Antibody Fv design against a putative quinol monooxygenase

A helical methionine, flanked by a phenylalanine and a lysine, marked the site on this putative quinol monooxygenase from Alphaproteobacteria. The site also took in a neighbouring strand and the loop leading into it. Every structure and every effect on binding described here came from computation, not from experiment.

Target sequence: MFAVTVTFQVDPSQITPFKAAMRINAQSTLTQEEGCRQFDVCTTPERPSEVFLYEIYDNEAAFKSHMTTSHFEAFGQATKGMVISKDVKLFSEVQR

Starting Fv: VH: EVQLQESGTELVKPGASVKISCKASGYNSLFDEAHWVKQRPEQGLEWIGYIYPALGKIKYNEKFKVKATLTADQSSSTAYMQLNSLTSEDSAVYFCKRDSDFRVNYDYWGQGTTLTVSS VL: DIELTQSPSSLSASLGGKVTITCKASQDIDGELGWYQHKPGKGPRLLIHYASILQPGIPSRFRGSGSGRDYSFSISNLEGGDIATYYCLQDYSDYTFGGGTKLEIK

Folding the sequences together gives this model.
Amino acid sequence: MFAVTVTFQVDPSQITPFKAAMRINAQSTLTQEEGCRQFDVCTTPERPSEVFLYEIYDNEAAFKSHMTTSHFEAFGQATKGMVISKDVKLFSEVQR
Amino acid sequence: EVQLQESGTELVKPGASVKISCKASGYNSLFDEAHWVKQRPEQGLEWIGYIYPALGKIKYNEKFKVKATLTADQSSSTAYMQLNSLTSEDSAVYFCKRDSDFRVNYDYWGQGTTLTVSS
Amino acid sequence: DIELTQSPSSLSASLGGKVTITCKASQDIDGELGWYQHKPGKGPRLLIHYASILQPGIPSRFRGSGSGRDYSFSISNLEGGDIATYYCLQDYSDYTFGGGTKLEIK
């Protein structure tokens, strides 16, 4: 298994449309990518403009494939200018 | 500490080829785009092209697609640019630049490689 | 290819002053324009991305604005450390740099 975490800091004035775009991206990833095992979108009221992703793929190759999908590209286009910062971490070892 | 270490200054003759390198260290560079930029005195900065090894993508500025060949070695985190059929017009400072899908404004630059083509 | 026309090509200003640099694209680039500082012997340094968003650690006296084809960049309260050449870059389609603006401070 191959895990990916993403932390977005989003422009507060654009958090609602960002979350809407993210919901579509998460749903498309889970339904269209056989290699995606889990895609969680996490938020908390204490940090209303922060969005955290926890993603699990079969392997690194499945994550590379995710990055070539049309819904990944569409999410990037739809959210341009909304994101203040983004931090991605990759984990090659996952124990459950 | 993040570093992009470029190859050193090169002095070469017209008609030769040169291969310059850009090694990334101090971070996970697996999903970097490696871009190359030319700077000549009085002419500013020109984009040459990029290579994205993890996704198997390469793109050239049309002006440079015969002049330059981009390659990479992911195991050593090193990107390469070969410049062919050198002329005095190729005398410049060449920068490598790393971009990433993983950070907004992810932007690392090497110090530059000075290439001098003279007879 | 998208062209960027950067003006002026050179500037001279006083310490504590303000300068403004403009960059005009040959087509709409939807705010996908960055501003770079370049000093001799160093790689370029990104100051502003997506027309107006400051990079972490960059002072607010650096400012960018614009949309469509027309973009501007300003430096207020000029310091000696601001002596550099400044470039705009579009990344809407491939990369194109503006011609650069050399800033001198007297």
């Amino acid at each position: 298994m191959f895990a990916v975490t993403v932390t977005f800091q989003v422009d507060p004035s654009q958090i609602t449309p960002f979350k809407a775009a993210m919901r579509i991206n998460a749903q498309s990833t889970l339904t269209q990518e056989e290699g995606c095992r889990q895609f969680d979108v996490c938020t908390t009221p204490e940090r209303p403009s922060e969005v955290f992703l926890y993603e699990i793929y079969d392997n690194e190759a499945a994550f590379k494939s995710h990055m070539t999908t049309s819904h990944f590209e569409a999410f990037g286009q739809a959210t341009k200018g909304m994101v203040i910062s983004k931090d991605v971490k990759l984990f090659s070892e996952v124990q459950r | 500490e993040v570093q992009l270490q470029e190859s050193g200054t090169e002095l070469v003759k017209p008609g030769a080829s040169v291969k310059i390198s850009c090694k990334a260290s101090g971070y996970n560079s697996l999903f970097d785009e490696a871009h190359w930029v030319k700077q000549r005195p009085e002419q500013g900065l020109e984009w040459i092209g990029y290579i994205y090894p993890a996704l198997g993508k390469i793109k050239y500025n049309e002006k440079f697609k015969v002049k330059a060949t981009l390659t990479a070695d992911q195991s050593s985190s090193t990107a390469y640019m070969q410049l062919n059929s050198l002329t005095s017009e190729d005398s410049a400072v060449y920068f490598c630049k790393r971009d990433s899908d993983f950070r907004v404004n992810y932007d690392y630059w090497g110090q530059g490689t000075t290439l001098t083509v003279s007879s | 290819d998208i062209e960027l026309t950067q003006s002026p090509s050179s500037l001279s200003a006083s310490l504590g002053g303000k300068v403004t640099i403009t960059c005009k694209a040959s087509q709409d680039i939807d705010g996908e324009l960055g501003w770079y500082q370049h000093k001799p012997g160093k790689g370029p340094r990104l100051l502003i991305h997506y027309a107006s968003i400051l990079q972490p650690g960059i002072p607010s006296r650096f400012r960018g604005s614009g949309s469509g084809r027309d973009y501007s960049f300003s430096i207020s309260n000029l310091e000696g450390g601001d002596i550099a050449t400044y470039y705009c870059l579009q990344d809407y389609s491939d990369y194109t740099f503006g011609g650069g603006t050399k800033l001198e401070i007297k």

Binder residues are labelled heavy or light and numbered sequentially along each chain; residues without a chain label are the target's. At the start, the heavy chain faced the helix around Met67 and the strand around Val88, while the light chain met the loop at Lys80 and Gly81. Each variant was made from the baseline, the best design up to that point, and compared with it.

The first variant changed heavy Phe31 to Val and heavy Val104 to Ser. The phenylalanine, in CDR-H1, had rested against Phe63, Lys64, Met67 and Leu90, and the valine, in CDR-H3, against Val83 and Ser85. The pair was predicted to be harmful. Heavy Val31 reached only Phe63 and Val88, heavy Ser104 met Lys86, and the Fv shifted, pulling heavy Leu55 off the helix. Lost nonpolar bulk was a likely cause.

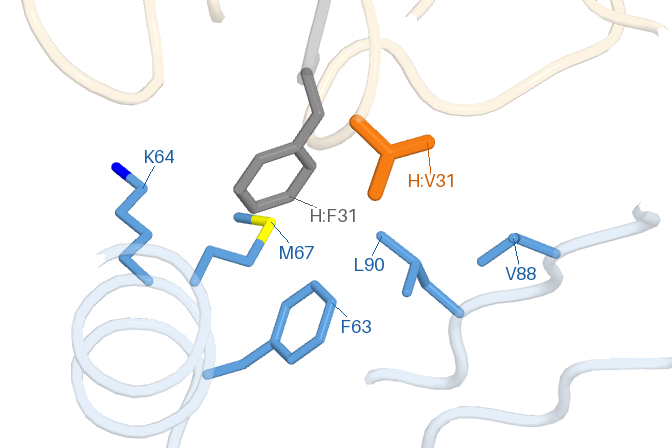
Heavy Phe31 to Val near Phe63, Met67 and Val88, with the old side chain gray, the new one orange and target residues blue. Throughout, dashed lines are the polar contacts of just the one model drawn; some don't hold up in repeat predictions, and the text doesn't count them.

Heavy Phe31 to Tyr altered the same ring among Phe63, Lys64, Met67 and Leu90. The predicted effect was positive, and this variant became the baseline. Tyrosine kept those contacts and added a hydrogen bond to Glu60, so its hydroxyl probably supplied a polar interaction at no cost in packing.

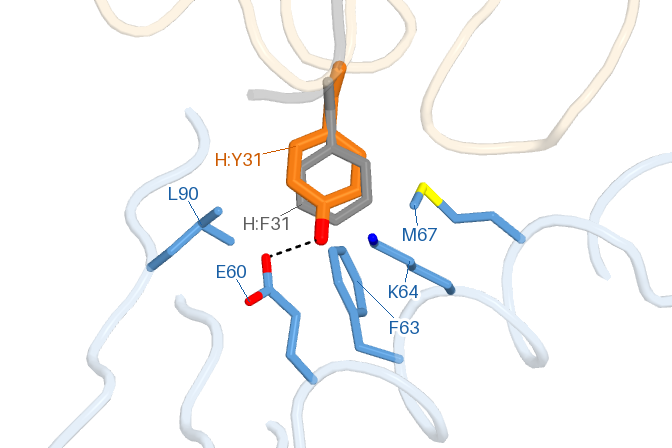
Heavy Phe31 to Tyr among Glu60, Phe63, Lys64, Met67 and Leu90.

Next, heavy Tyr31 to Thr was paired with heavy Phe102 to Pro, replacing the ring on the helix and a CDR-H3 ring that touched Phe63, Val88 and Leu90. This was predicted to be very harmful, and the Fv could not be placed reliably. Removing both rings may have emptied the hydrophobic centre of the interface, and proline may also have distorted the loop.

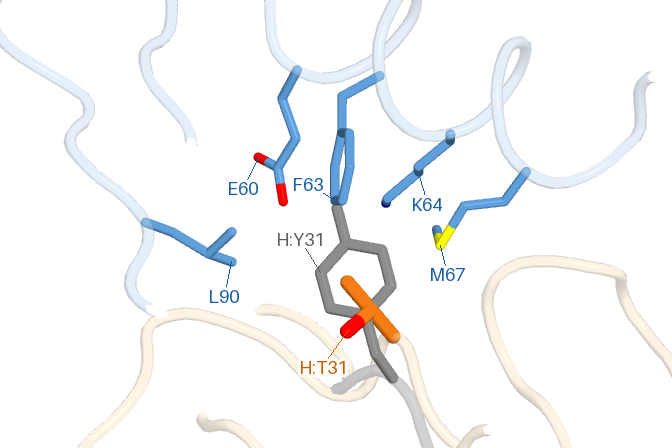
Heavy Tyr31 to Thr, with Glu60, Phe63, Met67 and Leu90.

Another variant combined heavy Tyr31 to Phe, heavy Tyr52 to Met, heavy Ala54 to Gly and heavy Asp101 to Thr. The old residues had, respectively, bonded to Glu60, grazed Met67, grazed Lys64 and made a backbone hydrogen bond to Lys86. The predicted effect was strongly negative. Heavy Phe31 lacked the Glu60 and Leu90 contacts and heavy Met52 found no lasting partner, though the Lys86 bond survived. Losing the hydroxyl at heavy position 31 probably explained only part of the drop.

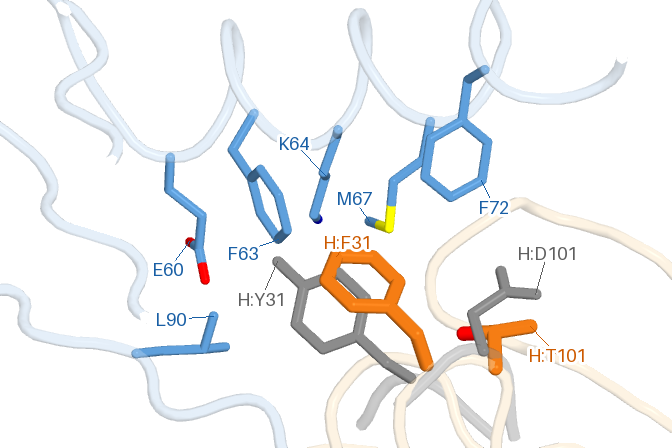
Heavy Tyr31 to Phe and heavy Asp101 to Thr, with Glu60, Phe63, Met67 and Phe72.

Heavy Ala54 to Met and heavy Leu55 to Val, in CDR-H2, came with light Tyr50 to Phe and light Asp91 to Ser. The leucine had covered Lys64, Met67 and Thr68, and the tyrosine Lys80 and Gly81; the alanine had only brushed Lys64, and the aspartate Lys80. The set was predicted to be severely harmful. With no dependable model of the complex, disturbed packing against the helix was only one possible cause.

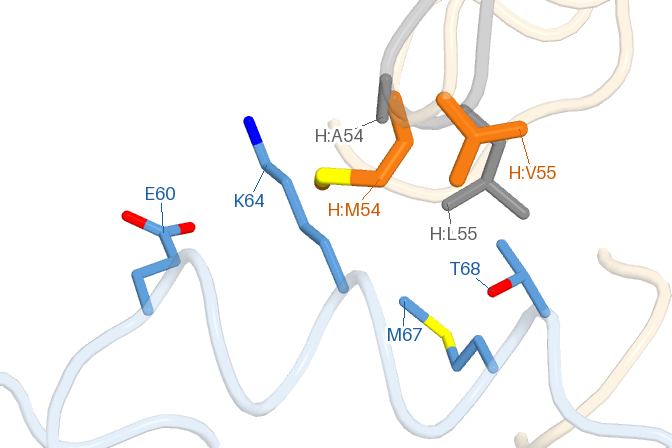
Heavy Leu55 to Val and heavy Ala54 to Met, laid onto the earlier pose beside Lys64, Met67 and Thr68.

In CDR-H3, heavy Val104 to Gln and heavy Asn105 to Ile replaced a residue lying against Val83 and Ser85 and one hydrogen-bonded to the Ile84 backbone. The predicted effect was large and negative. Glutamine only skimmed Val83 and Lys86, while isoleucine leaned on Ser85. An isoleucine side chain cannot hydrogen-bond, and the poorer fit to the strand apparently outweighed a new contact between heavy Phe102 and Met67.

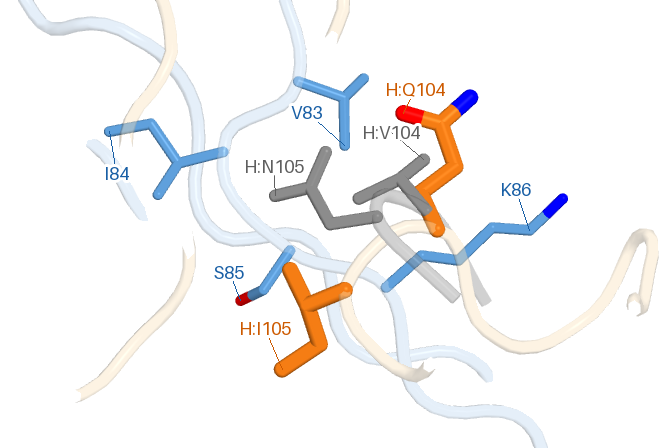
Heavy Val104 to Gln and heavy Asn105 to Ile along Val83, Ile84, Ser85 and Lys86.

Heavy Phe102 to Leu exchanged the ring touching Phe63, Val88 and Leu90 for a branched side chain. It was predicted to be harmful. Leucine stayed on Val88 and formed a backbone-to-backbone hydrogen bond with it, but missed Phe63 and Leu90, while heavy Val104 traded Val83 for Lys86. The new bond seemingly did not repay the lost packing.

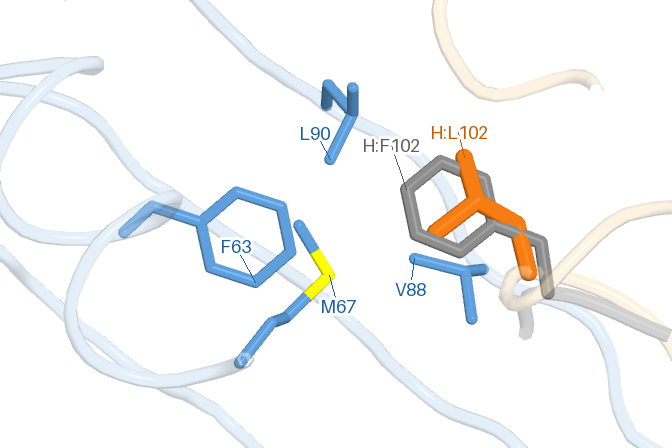
Heavy Phe102 to Leu, with Phe63, Met67, Val88 and Leu90.

Heavy Arg103 to Ser changed a residue that had paired with Asp87 in the starting design but only grazed Lys86 in the baseline. The substitution was predicted to be harmless, with no real gain. Serine made the same glancing contact, suggesting that the long, charged side chain had contributed little.

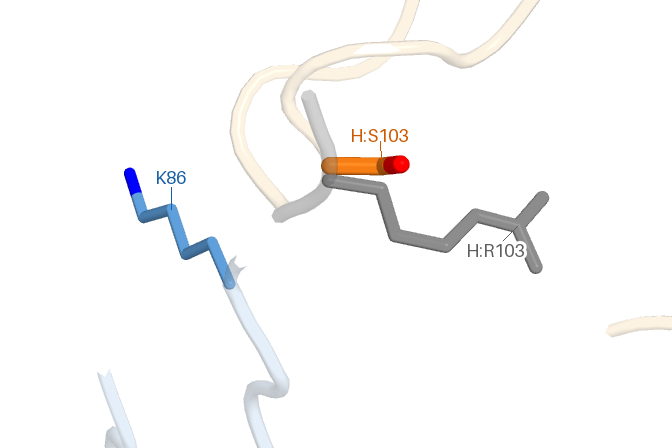
Heavy Arg103 to Ser beside Lys86.

Light Tyr50 to Phe, on its own, took the hydroxyl from the CDR-L2 ring lying on Lys80 and Gly81. The predicted effect was neutral, and the baseline stood. Phenylalanine kept both contacts, so the ring appeared to be sufficient.

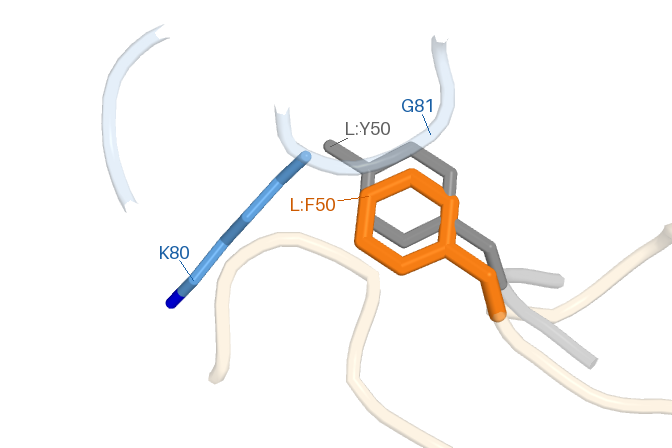
Light Tyr50 to Phe against Lys80 and Gly81.

Heavy Leu30 to Glu, heavy Phe102 to Leu, heavy Val104 to Gly and light Tyr50 to Phe were then made together. The leucine had brushed Glu60; the phenylalanine had touched Phe63, Val88 and Leu90; the valine, Val83 and Ser85; and the tyrosine, Lys80 and Gly81. The combination was predicted to be helpful, and all four entered the baseline. Heavy Glu30 formed a salt bridge with Lys64, despite the like charge of nearby Glu60. Heavy Leu102 and heavy Gly104 bonded backbone to backbone with Val88 and Lys86, respectively. Since the leucine alone had been unfavourable, the salt bridge or a closer approach to the strand allowed by glycine may have tipped the balance, but neither was isolated.

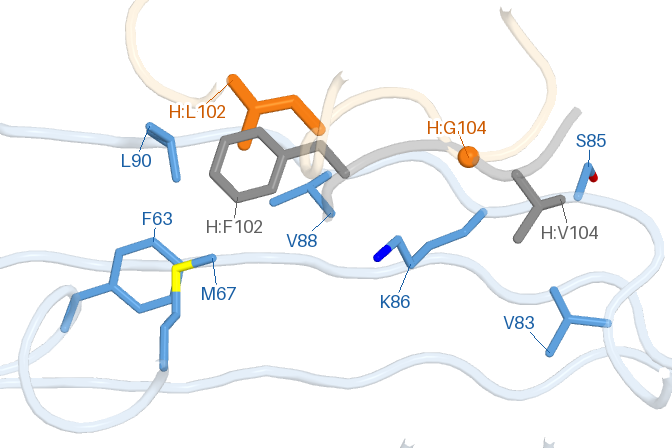
Heavy Phe102 to Leu and heavy Val104 to Gly, with Phe63, Val83, Lys86, Val88 and Leu90.

Heavy Tyr31 to Gln put a flexible amide where the ring had bonded to Glu60 and nestled among Phe63, Lys64, Met67 and Leu90. This single substitution was predicted to be very harmful, leaving the Fv's position uncertain. Glutamine can also form hydrogen bonds, so the missing aromatic surface was the likelier problem.

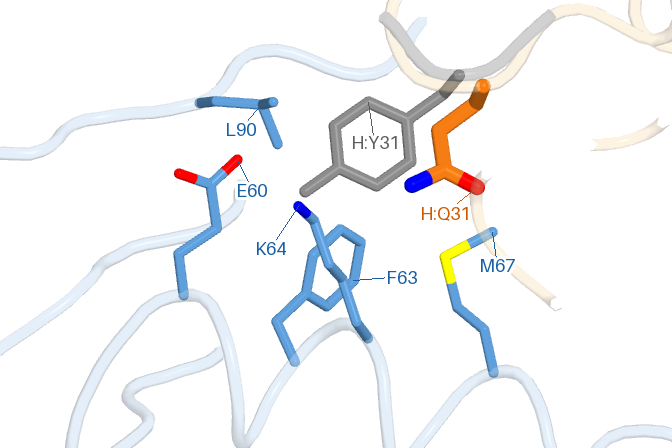
Heavy Tyr31 to Gln, laid onto the earlier pose among Glu60, Phe63, Met67 and Leu90.

Heavy Leu102 to Ile swapped in an isomer of the residue that bonded to Val88 and touched both it and Leu90. The predicted effect was negative. Isoleucine kept only the Val88 packing, the backbone bonds to Val88 and Lys86 disappeared, and heavy Asp101 lost a contact with Met67. Branching next to the backbone may have kept the loop from pairing with the strand.

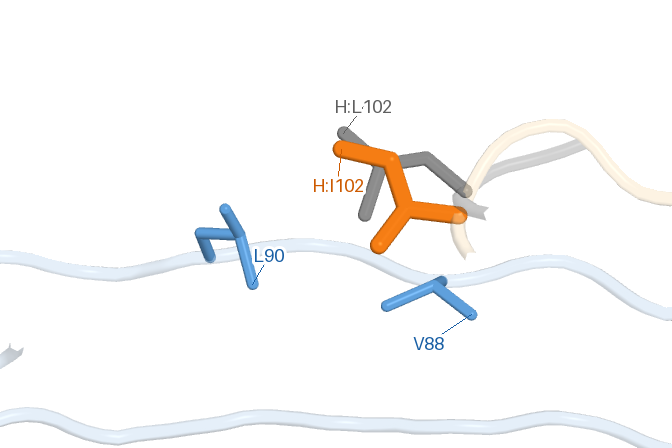
Heavy Leu102 to Ile beside Val88 and Leu90.

Heavy Arg103 to Lys retained the charge of a residue in faint contact with Lys86 and Asp87. It was predicted to make essentially no difference and was not kept. Lysine did form a salt bridge with Asp87, but such pairs often yield little when exposed to water, which may have applied here.

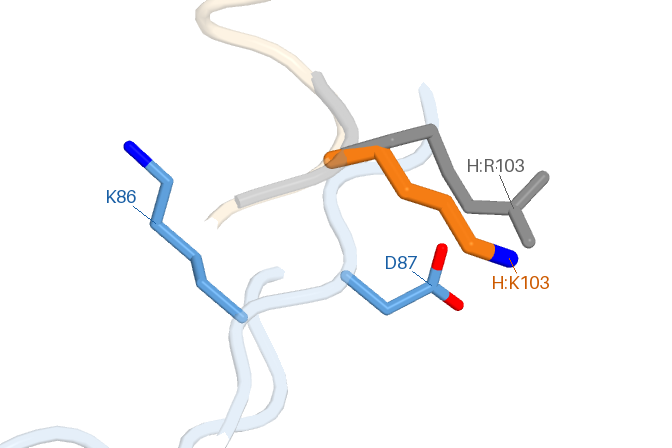
Heavy Arg103 to Lys near Lys86 and Asp87.

A broader variant carried heavy Asn28 to Ser, heavy Tyr31 to Arg, heavy Arg103 to Pro and light Ile53 to Val. The tyrosine had been seated against the helix and Leu90, whereas the asparagine had just reached Leu90, the arginine Lys86 and Asp87, and the isoleucine Gly81 and Val83. A strongly negative effect was predicted, and no trustworthy arrangement emerged. Loss of the ring fitted earlier results, although proline could also have disrupted CDR-H3.

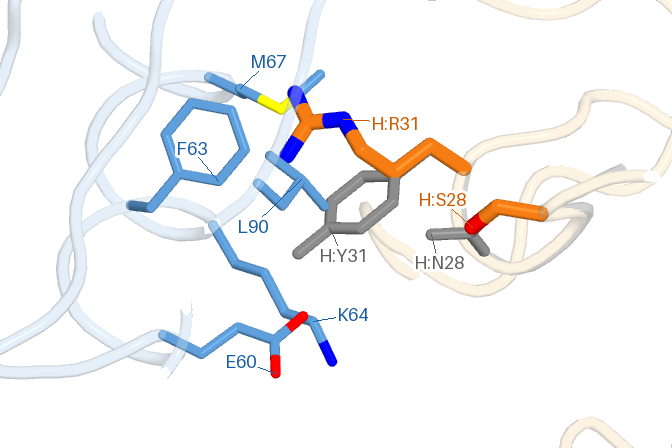
Heavy Tyr31 to Arg and heavy Asn28 to Ser, laid onto the earlier pose near Glu60, Phe63, Met67 and Leu90.

Light Asp30 to Gly, in CDR-L1, accompanied light Ile53 to Tyr, in CDR-L2. The aspartate had lacked a consistent partner, and the isoleucine had skimmed Gly81 and Val83. Predicted to be helpful, both were carried forward. The tyrosine settled on Ile84 and the glycine lightly touched Gly81. Light Glu32 exchanged its Lys80 salt bridge for a hydrogen bond to the Gly81 backbone, and heavy Lys57 gained a salt bridge with Glu73. The benefit could have come from either substitution or from this wider adjustment.

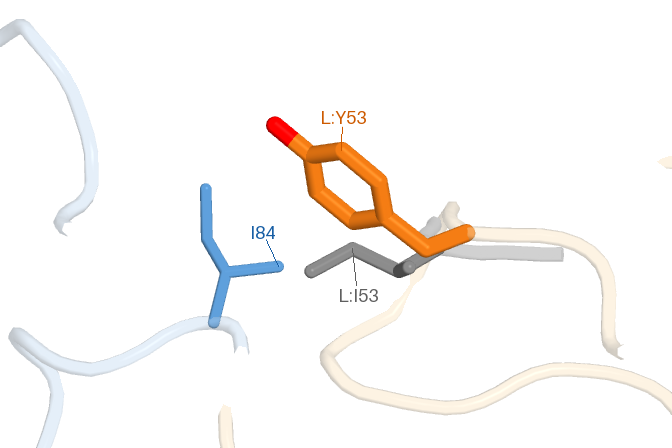
Light Ile53 to Tyr beside Ile84, with the old binder laid onto the new pose.

Heavy Leu55 to Arg, heavy Leu102 to Val, light Tyr53 to Lys and light Tyr92 to Ile followed. The leucines had engaged the helix around Met67 and the strand at Val88 and Leu90, and the tyrosines had met Ile84 and Lys80. The variant was predicted to be highly harmful, and its contacts could not be assigned with confidence. Charges at packing positions were plausible causes, as was valine, which branches like isoleucine.

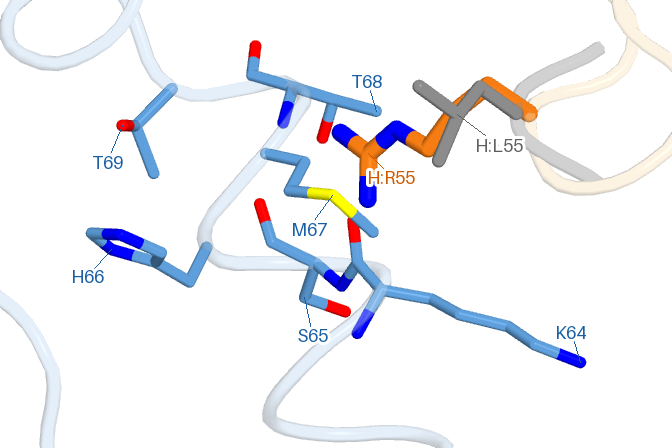
Heavy Leu55 to Arg, laid onto the earlier pose by Lys64, Met67 and Thr68.

Light Phe50 to Tyr returned the hydroxyl to a ring that by then touched Asp11, Gly81, Val83 and Ile84. The change was predicted to be harmless but no better, so phenylalanine stayed. Tyrosine added hydrogen bonds to Asp11 and the Gly81 backbone, which perhaps only replaced bonds to water.

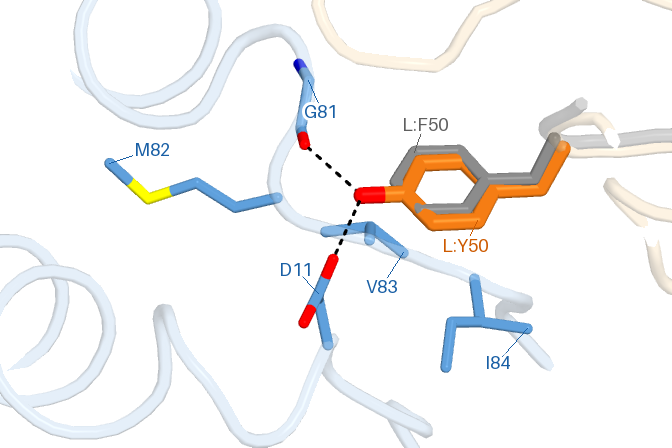
Light Phe50 to Tyr among Asp11, Gly81, Val83 and Ile84.

Heavy Leu55 to Asp, heavy Lys57 to Arg, heavy Arg103 to Ile and light Tyr53 to Asn changed residues that had, respectively, covered the helix around Met67, paired with Glu73, grazed Lys86 and rested on Ile84. The predicted effect was strongly negative. Heavy Asp55 and light Asn53 kept only marginal contact, the other two had none that persisted, and heavy Asp101 lost a salt bridge with Lys86. Lost packing and lost charge pairing probably both contributed.

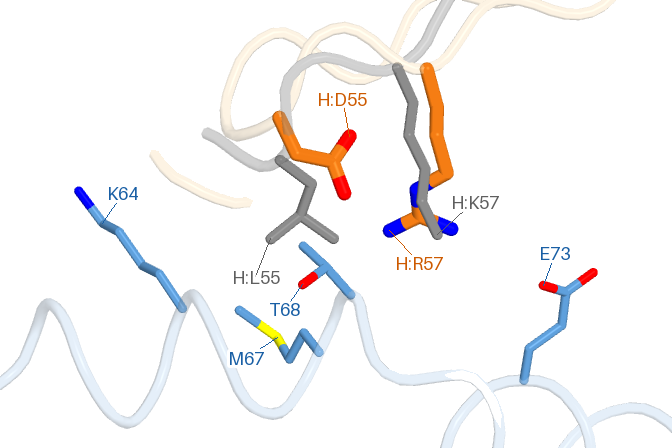
Heavy Leu55 to Asp and heavy Lys57 to Arg, with Lys64, Met67, Thr68 and Glu73.

The best design overall carried heavy Glu30, Tyr31, Leu102 and Gly104 with light Gly30, Phe50 and Tyr53. It was predicted to bind far better than the starting Fv, through a confidently modelled interface.

Final Fv: VH: EVQLQESGTELVKPGASVKISCKASGYNSEYDEAHWVKQRPEQGLEWIGYIYPALGKIKYNEKFKVKATLTADQSSSTAYMQLNSLTSEDSAVYFCKRDSDLRGNYDYWGQGTTLTVSS VL: DIELTQSPSSLSASLGGKVTITCKASQDIGGELGWYQHKPGKGPRLLIHFASYLQPGIPSRFRGSGSGRDYSFSISNLEGGDIATYYCLQDYSDYTFGGGTKLEIK

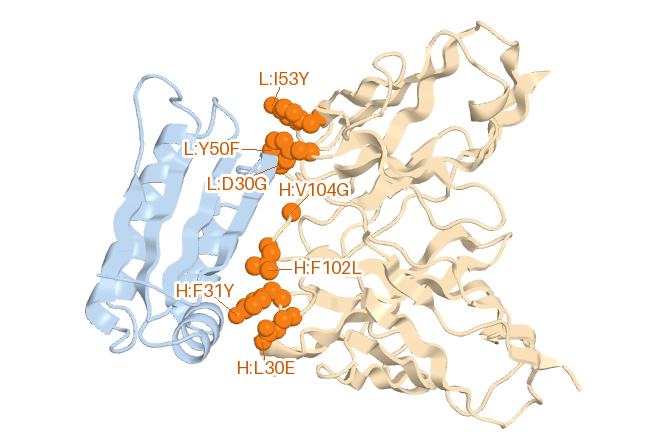
The whole final complex, with the target pale blue, the binder pale orange and side chains that differ from the start as orange spheres.

The predictions most clearly favoured an aromatic ring at heavy position 31, ideally tyrosine, to cover Phe63, Lys64, Met67 and Leu90 while bonding to Glu60. Along the strand they favoured backbone pairing through heavy Leu102 and heavy Gly104, adopted together with heavy Glu30 opposite Lys64. The best design also retained nonpolar heavy Leu55 on the helix, heavy Asn105 by Ser85, and salt bridges from heavy Lys57 to Glu73 and heavy Asp101 to Lys86, though none was varied alone. Aromatic rings at light positions 50, 53 and 92 covered the stretch from Lys80 to Ile84.

The predictions disfavoured nonaromatic residues at heavy position 31, proline or branching next to the backbone at heavy 102, and combinations that put charge at heavy 55 while removing the ring at light 53. Extra polar contacts from heavy 103 or light 50 brought no predicted gain.